Designing a nanobody against L-rhamnose mutarotase

Target, a gammaproteobacterial L-rhamnose mutarotase: MSQTQQYCLILTLRDDAELIRQYDEYHQAGNVWPEVIKNICESGILDMQIYRHGEILVLLITASELFSFENMALRDRNNPKVVEWEQLMNRFHAVDDMTTTHKKWNVAKNVFDLKQHLISKG

Starting nanobody: QVQLVESGGGLVQAGGSLRLSCAASGFTVRTNNIHWYRQAPGKEREWVAAIAKNSGNTHYADSVKGRFTISRDNAKNTVYLQMNSLKPEDTAVYYCNVEGIDDDGNIHFYWGQGTQVTVSA

Backbone model:
Amino acid sequence: MSQTQQYCLILTLRDDAELIRQYDEYHQAGNVWPEVIKNICESGILDMQIYRHGEILVLLITASELFSFENMALRDRNNPKVVEWEQLMNRFHAVDDMTTTHKKWNVAKNVFDLKQHLISKG
Amino acid sequence: QVQLVESGGGLVQAGGSLRLSCAASGFTVRTNNIHWYRQAPGKEREWVAAIAKNSGNTHYADSVKGRFTISRDNAKNTVYLQMNSLKPEDTAVYYCNVEGIDDDGNIHFYWGQGTQVTVSA
């Protein structure tokens, strides 16, 4: 049995009600492009959810031990449909004040894990 | 500062063997996933093998399964790639890699300088 890796990532959308509505719509079941879904699965991602509160997105990933961000980036840039999807998604992302480029997903720090505080096996 | 130094490359005849080393400083190999990549002239960098943090479970690209073995020595803070039954198509610069996440949540990729492996027919 392989161990899994868990990541929580944060991203800010543009503070624009119509763009936020469109972001939600693009991620409804049936609206995400099949090629994007296939690429996510083939990158070693076992589960993925995006939550939104206001303009803040929280992305939760469960990935295999094989998963690496570099390997996924390699797959992404070699897949024209994924490239097209990411360009579309960039229109929704807030602009970084320092670089004037679209903000990227940032990894949130895990500051508490109940299982690590239980003496018995988790 | 995170640093990776590859060594052990060279010229070898087809069917031969080489052992590559990746000496790490600024982080601990046991608690990080360590990957080997390679890049042949005119081609994109490709993933070769990985050893998982903590468990030490190993993973391989299909093109190298059964011929290459990744391992680590935690006391020397070093990762190895044993390459057996080498083929001309294994000719490439080999890189080791670790991913880091900084306090701001940005993902950083750390690479060594690479070590050249040349397999003659």

The site centres on the target's Glu65 to Ser68 loop and the following helix, which carries the target's Phe69 and Glu70. The nanobody's second binding loop, CDR2, meets target Glu65 and Leu66, CDR3 covers target Phe69 and Val107, and framework residues lean against the helix.

Every structure and binding outcome here is a prediction, with no experimental measurement behind it. Numbering is sequential along each chain, and residues belong to the binder unless labelled as the target's. Each candidate is made from the template, the best design so far.

1. The predicted grip of the Glu99Phe, Gly100Leu, Asp104Tyr variant on the target loosens greatly. In the template, Glu99 hydrogen-bonds to the backbone of target Phe69 and Glu70, at a helix start where exposed amides suit a carboxylate. Phenylalanine cannot make those bonds, a plausible cause, but the candidate has no reliable placement to inspect.

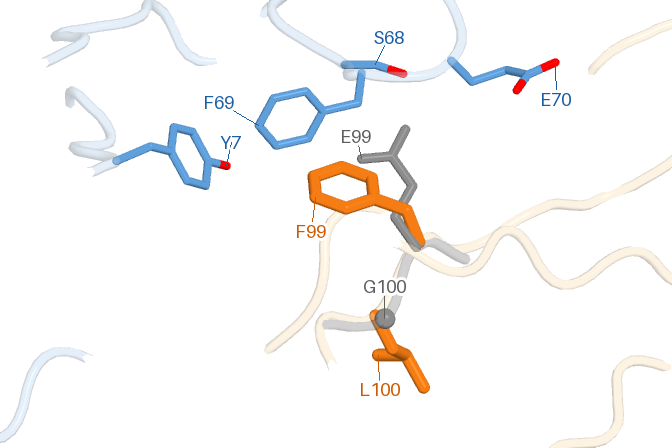
Glu99Phe and Gly100Leu near target Ser68, Phe69 and Glu70, with old side chains gray, new ones orange and target residues blue. Dashes in these pictures mark polar contacts in a single prediction; some don't hold up in repeat predictions, and the text doesn't count them.

2. In comparison to the template, the binder carrying Asp104Gln, Ile107Trp and Phe109Tyr shows a gain in predicted affinity. Trp107 keeps isoleucine's contacts with target Phe69 and Val107 and also reaches target Tyr7. Tyr109 packs as phenylalanine does, while positions 104 to 106 lose their hydrogen bonds to the target. Broader aromatic packing may outweigh that loss, though no mutation is isolated. All three enter the template.

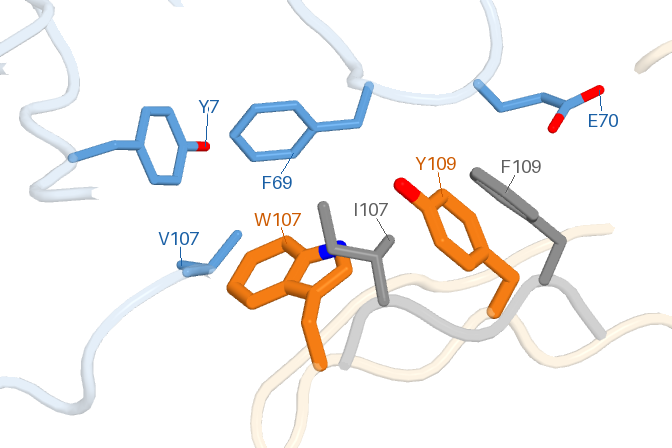
Ile107Trp and Phe109Tyr with target Tyr7, Phe69, Glu70 and Val107.

3. The His59Met mutant is expected to bind the target more avidly than the template. This CDR2 position gives up a hydrogen bond to target Glu65 but stays against target Leu66, where Asn33 and Ala50 now join it. Asn33 also bonds to the backbone of target Glu65. Flexible, nonpolar methionine probably helps enclose the leucine, and it is carried forward.

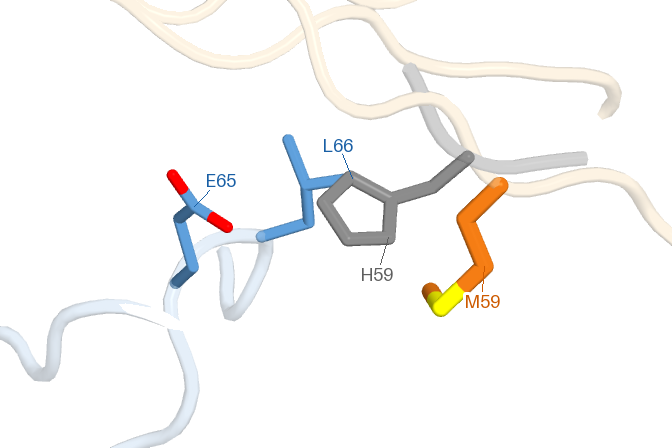
His59Met beside target Glu65 and Leu66.

4. Note on Asn106Gln with His108Leu: predicted binding goes up. Neither CDR3 position holds a steady contact beforehand, and afterwards Gln106 merely grazes target Lys109. Nearby, Gly105 gains a backbone hydrogen bond with target Asn110, and Tyr109 trades packing on target Phe69 and Glu70 for a hydrogen bond to the latter. The benefit may therefore come indirectly, through loop shape. Both mutations join the template.

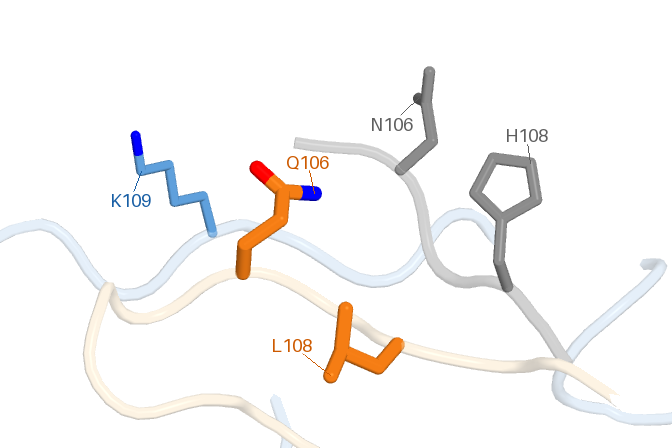
Asn106Gln and His108Leu with target Lys109, the old binder overlaid on the new pose.

5. The modelled grip of the Ala50Asn variant loosens sharply. Alanine in CDR2 rests against target Leu66, whereas asparagine loses that contact and only brushes target Glu65. Ala52 also leaves the leucine. A larger, polar side chain seems to fit this nonpolar spot poorly, and Ala50 stays.

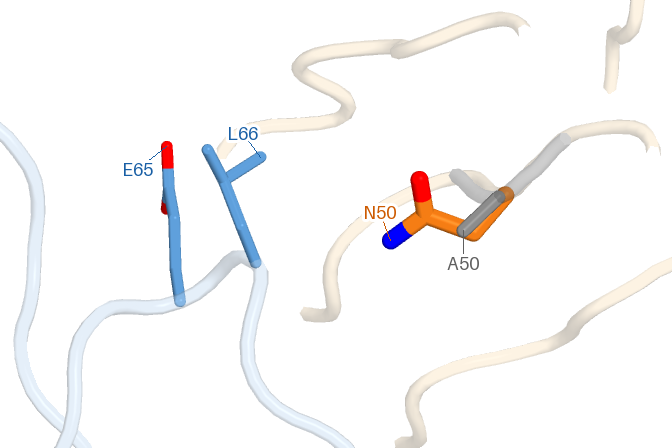
Ala50Asn beside target Glu65 and Leu66.

6. Compared with the template, the binder carrying Tyr109Ile shows a loss of computed affinity. Tyrosine lies against target His102 and hydrogen-bonds to both it and target Glu70. Isoleucine only packs against the glutamate, which also loses its salt bridge with framework Arg45. The ring and its hydroxyl likely suit this polar patch, and Tyr109 remains.

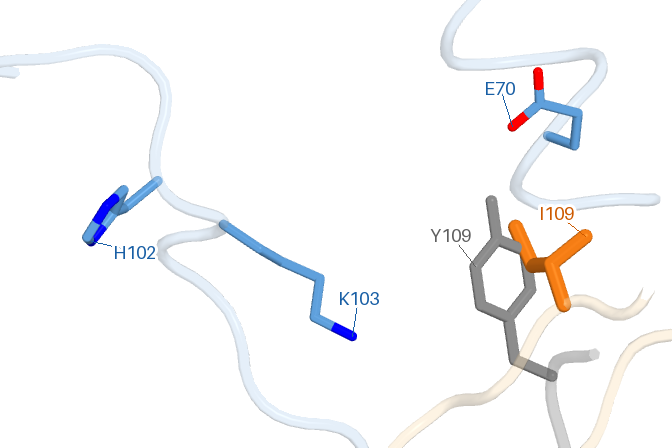
Tyr109Ile with target Glu70, His102 and Lys103.

7. The Met59His, Trp107Ile, Leu108His mutant is predicted to bind far less avidly than the template. The pose shifts as these starting residues return. Ile107 lacks tryptophan's contacts with target Tyr7 and His102, and although His59 still meets target Leu66, Ala50 no longer does. Position 108 stays out of steady contact. Thinner packing in both loops may explain the drop, and the template stands.

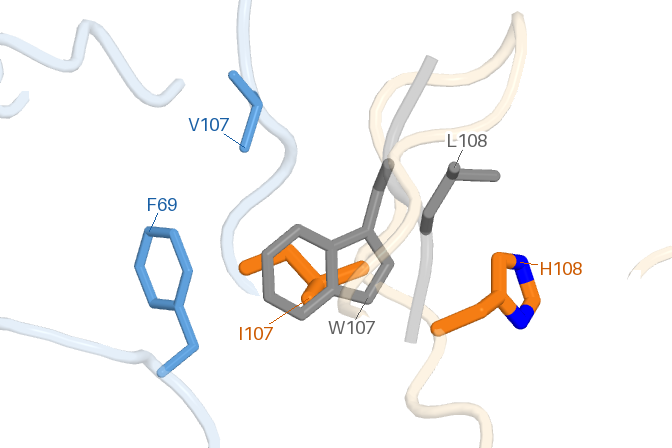
Trp107Ile and Leu108His with target Phe69 and Val107, the old binder overlaid on the new pose.

8. Note on Ile51Leu, Ser55Thr and Gly100Lys: computed binding goes down steeply. In CDR2, position 51 remains marginal and Thr55 preserves serine's hydrogen bond to target Glu65. Lys100 loses glycine's faint contact with target Tyr7, and the bonds from Gly105 to target Asn110 and Tyr109 to target Glu70 disappear. Replacing glycine may distort CDR3, but its share is uncertain. None is kept.

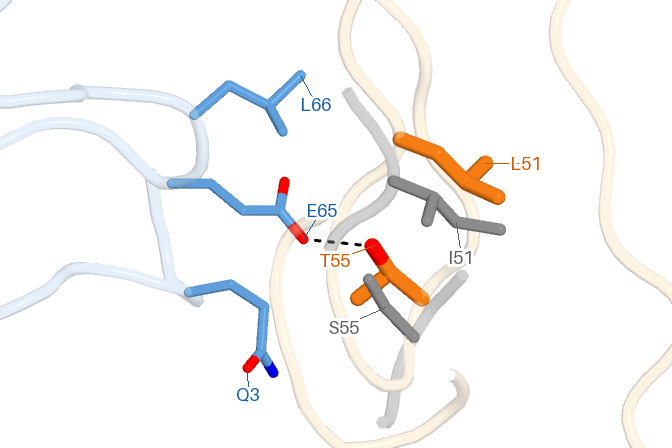
Ser55Thr and Ile51Leu with target Gln3, Glu65 and Leu66.

9. With His35Val and Gly105Leu, the predicted grip becomes much looser. In the template, His35 of CDR1 skims target Leu66 and Ser68, while Gly105 pairs backbone to backbone with target Asn110. Leucine might hinder that close approach, but the candidate's position is too uncertain to tell. Both mutations are dropped.

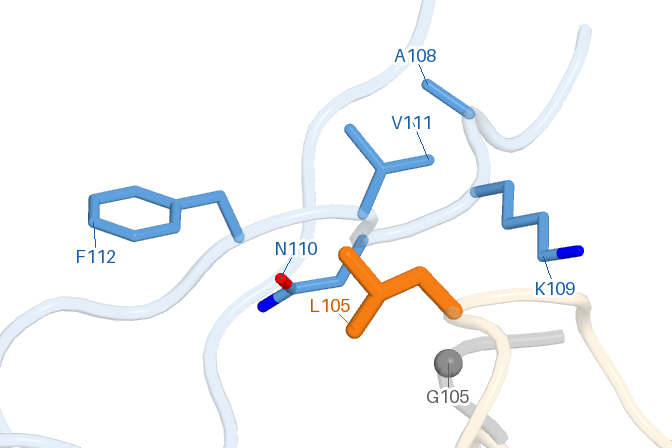
Gly105Leu near target Lys109, Asn110 and Val111, the variant overlaid on the template's pose.

10. Relative to the template, the binder carrying Ile51Phe and Tyr109Trp loses predicted affinity. Position 51 still scarcely meets target Leu66. Trp109 adds packing against target Phe69 and Glu70 but lacks tyrosine's hydrogen bond to target His102. The Arg45 salt bridge and Gly105 backbone bond also go, suggesting that added bulk disturbs polar pairings. The template is unchanged.

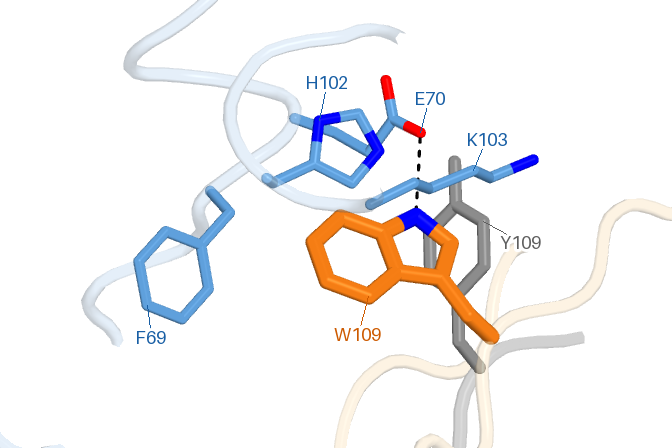
Tyr109Trp with target Phe69, Glu70 and His102.

11. The Met59His, Trp107Ile, Tyr109Phe mutant is expected to bind less avidly than the template. His59 regains its bond to target Glu65, but Ala50 and Ala52 leave target Leu66. Ile107 misses target Tyr7, and Phe109, lacking a hydroxyl, touches target Glu70 and His102 without hydrogen bonds. Each reversion could contribute, and none is retained.

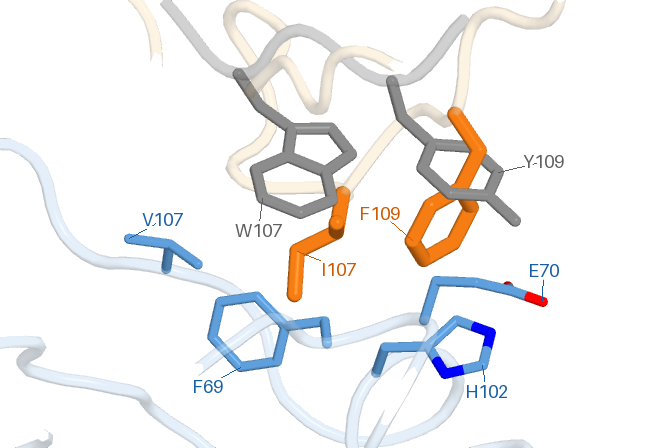
Trp107Ile and Tyr109Phe with target Phe69, Glu70, His102 and Val107, the old binder overlaid on the new pose.

12. Note on Ala52Leu, Trp107Tyr and Tyr109Trp: modelled binding falls a long way. The template's Ala52 sits against target Glu65 and Leu66, where leucine may be too large, and both aromatic contacts with target His102 are altered too. No dependable pose emerges, so contacts cannot settle the cause. The candidate is set aside.

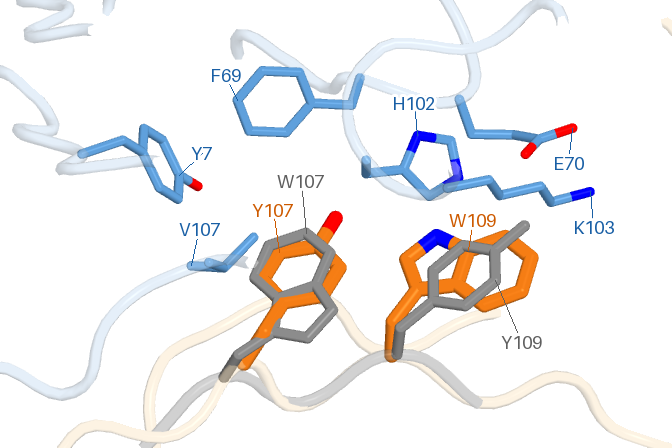
Trp107Tyr and Tyr109Trp near target Tyr7, Phe69, Glu70 and His102, the variant overlaid on the template's pose.

13. The computed grip of the Ser55Glu, Ile101Ala variant loosens. Ser55 hydrogen-bonds to target Glu65 and Ile101 rests on target Tyr7, but neither replacement holds a steady contact. Plausibly the two glutamates repel, and alanine is too short to reach the ring. Neither mutation is kept.

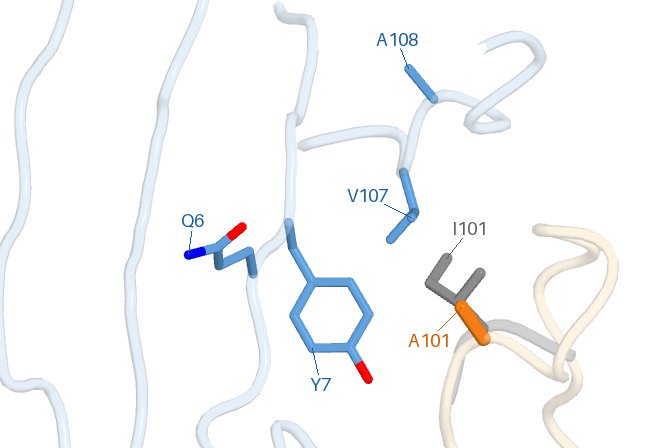
Ile101Ala near target Gln6, Tyr7 and Val107.

14. In comparison to the template, the binder carrying Gly100Ser, Ile101Glu and Trp107Val shows a loss of predicted affinity. All three CDR3 positions lose touch with target Tyr7. Glu101 only grazes target Lys109, and of tryptophan's partners, valine retains just target Phe69. New hydrogen bonds from Asp103 and Gln106 apparently cannot replace the nonpolar cover, and the template stays.

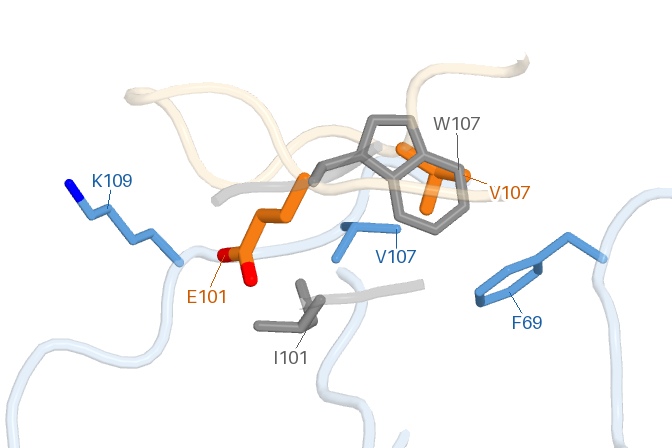
Trp107Val and Ile101Glu with target Phe69, Val107 and Lys109, the old binder overlaid on the new pose.

15. The Ile51Thr, Ile101Thr, Gly105Trp mutant is predicted to bind much less avidly than the template. Trp105 exchanges glycine's backbone bond for packing along target Asn110 to Asp113 and a hydrogen bond to target Gln116. Meanwhile, Thr101 hardly reaches target Tyr7, the Arg45 salt bridge breaks, and position 51 stays peripheral. These contacts do not fully explain so large a drop. The candidate is discarded.

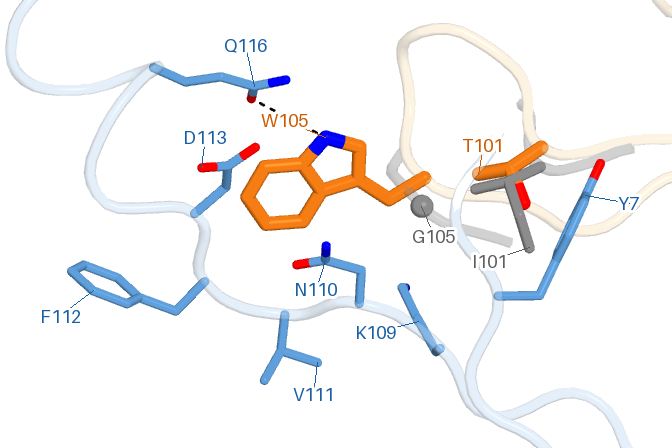
Gly105Trp and Ile101Thr with target Tyr7, Asn110, Phe112 and Gln116.

The best design is candidate 4, which carries His59Met, Asp104Gln, Asn106Gln, Ile107Trp, His108Leu and Phe109Tyr. Its interface is confidently modelled, and its predicted binding is far better than the starting nanobody's.

Final sequence: QVQLVESGGGLVQAGGSLRLSCAASGFTVRTNNIHWYRQAPGKEREWVAAIAKNSGNTMYADSVKGRFTISRDNAKNTVYLQMNSLKPEDTAVYYCNVEGIDDQGQWLYYWGQGTQVTVSA

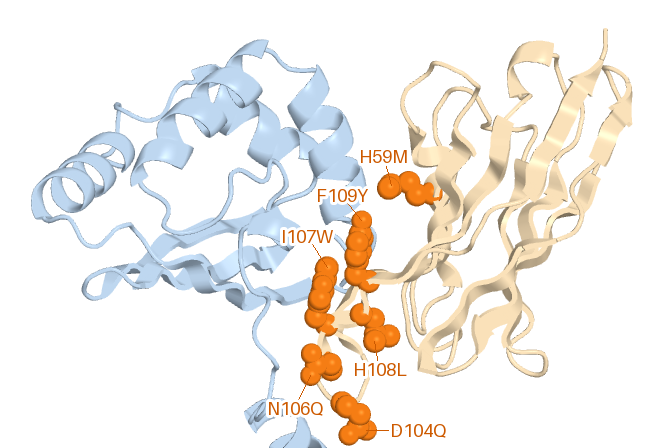
The final complex, with the target pale blue, the binder pale orange and side chains that differ from the start as orange spheres.

Around target Leu66, the predictions favor a close nonpolar fit: methionine at binder position 59 and a small alanine at 50, each supported by a single mutation. Ala52 adds to that surface, while neutral Ser55 and Asn57 hydrogen-bond to target Glu65.

In CDR3, they favor tyrosine at 109, bonding to target Glu70 and His102. Combined mutations also suggest keeping a broad tryptophan at 107 across target Tyr7, Phe69, His102 and Val107, a hydrophobic isoleucine at 101, and glutamate at 99 against the helix backbone. Framework Glu44 and Arg45 supply opposite charges to target Arg77 and Glu70, though neither is varied.

The predictions disfavor polar bulk at 50 and, less certainly, an acid at 55, short or polar residues at 101, and large replacements for Ala52, Gly100 or Gly105. Extra contact alone is no assurance of better predicted binding when existing packing and hydrogen bonds are lost.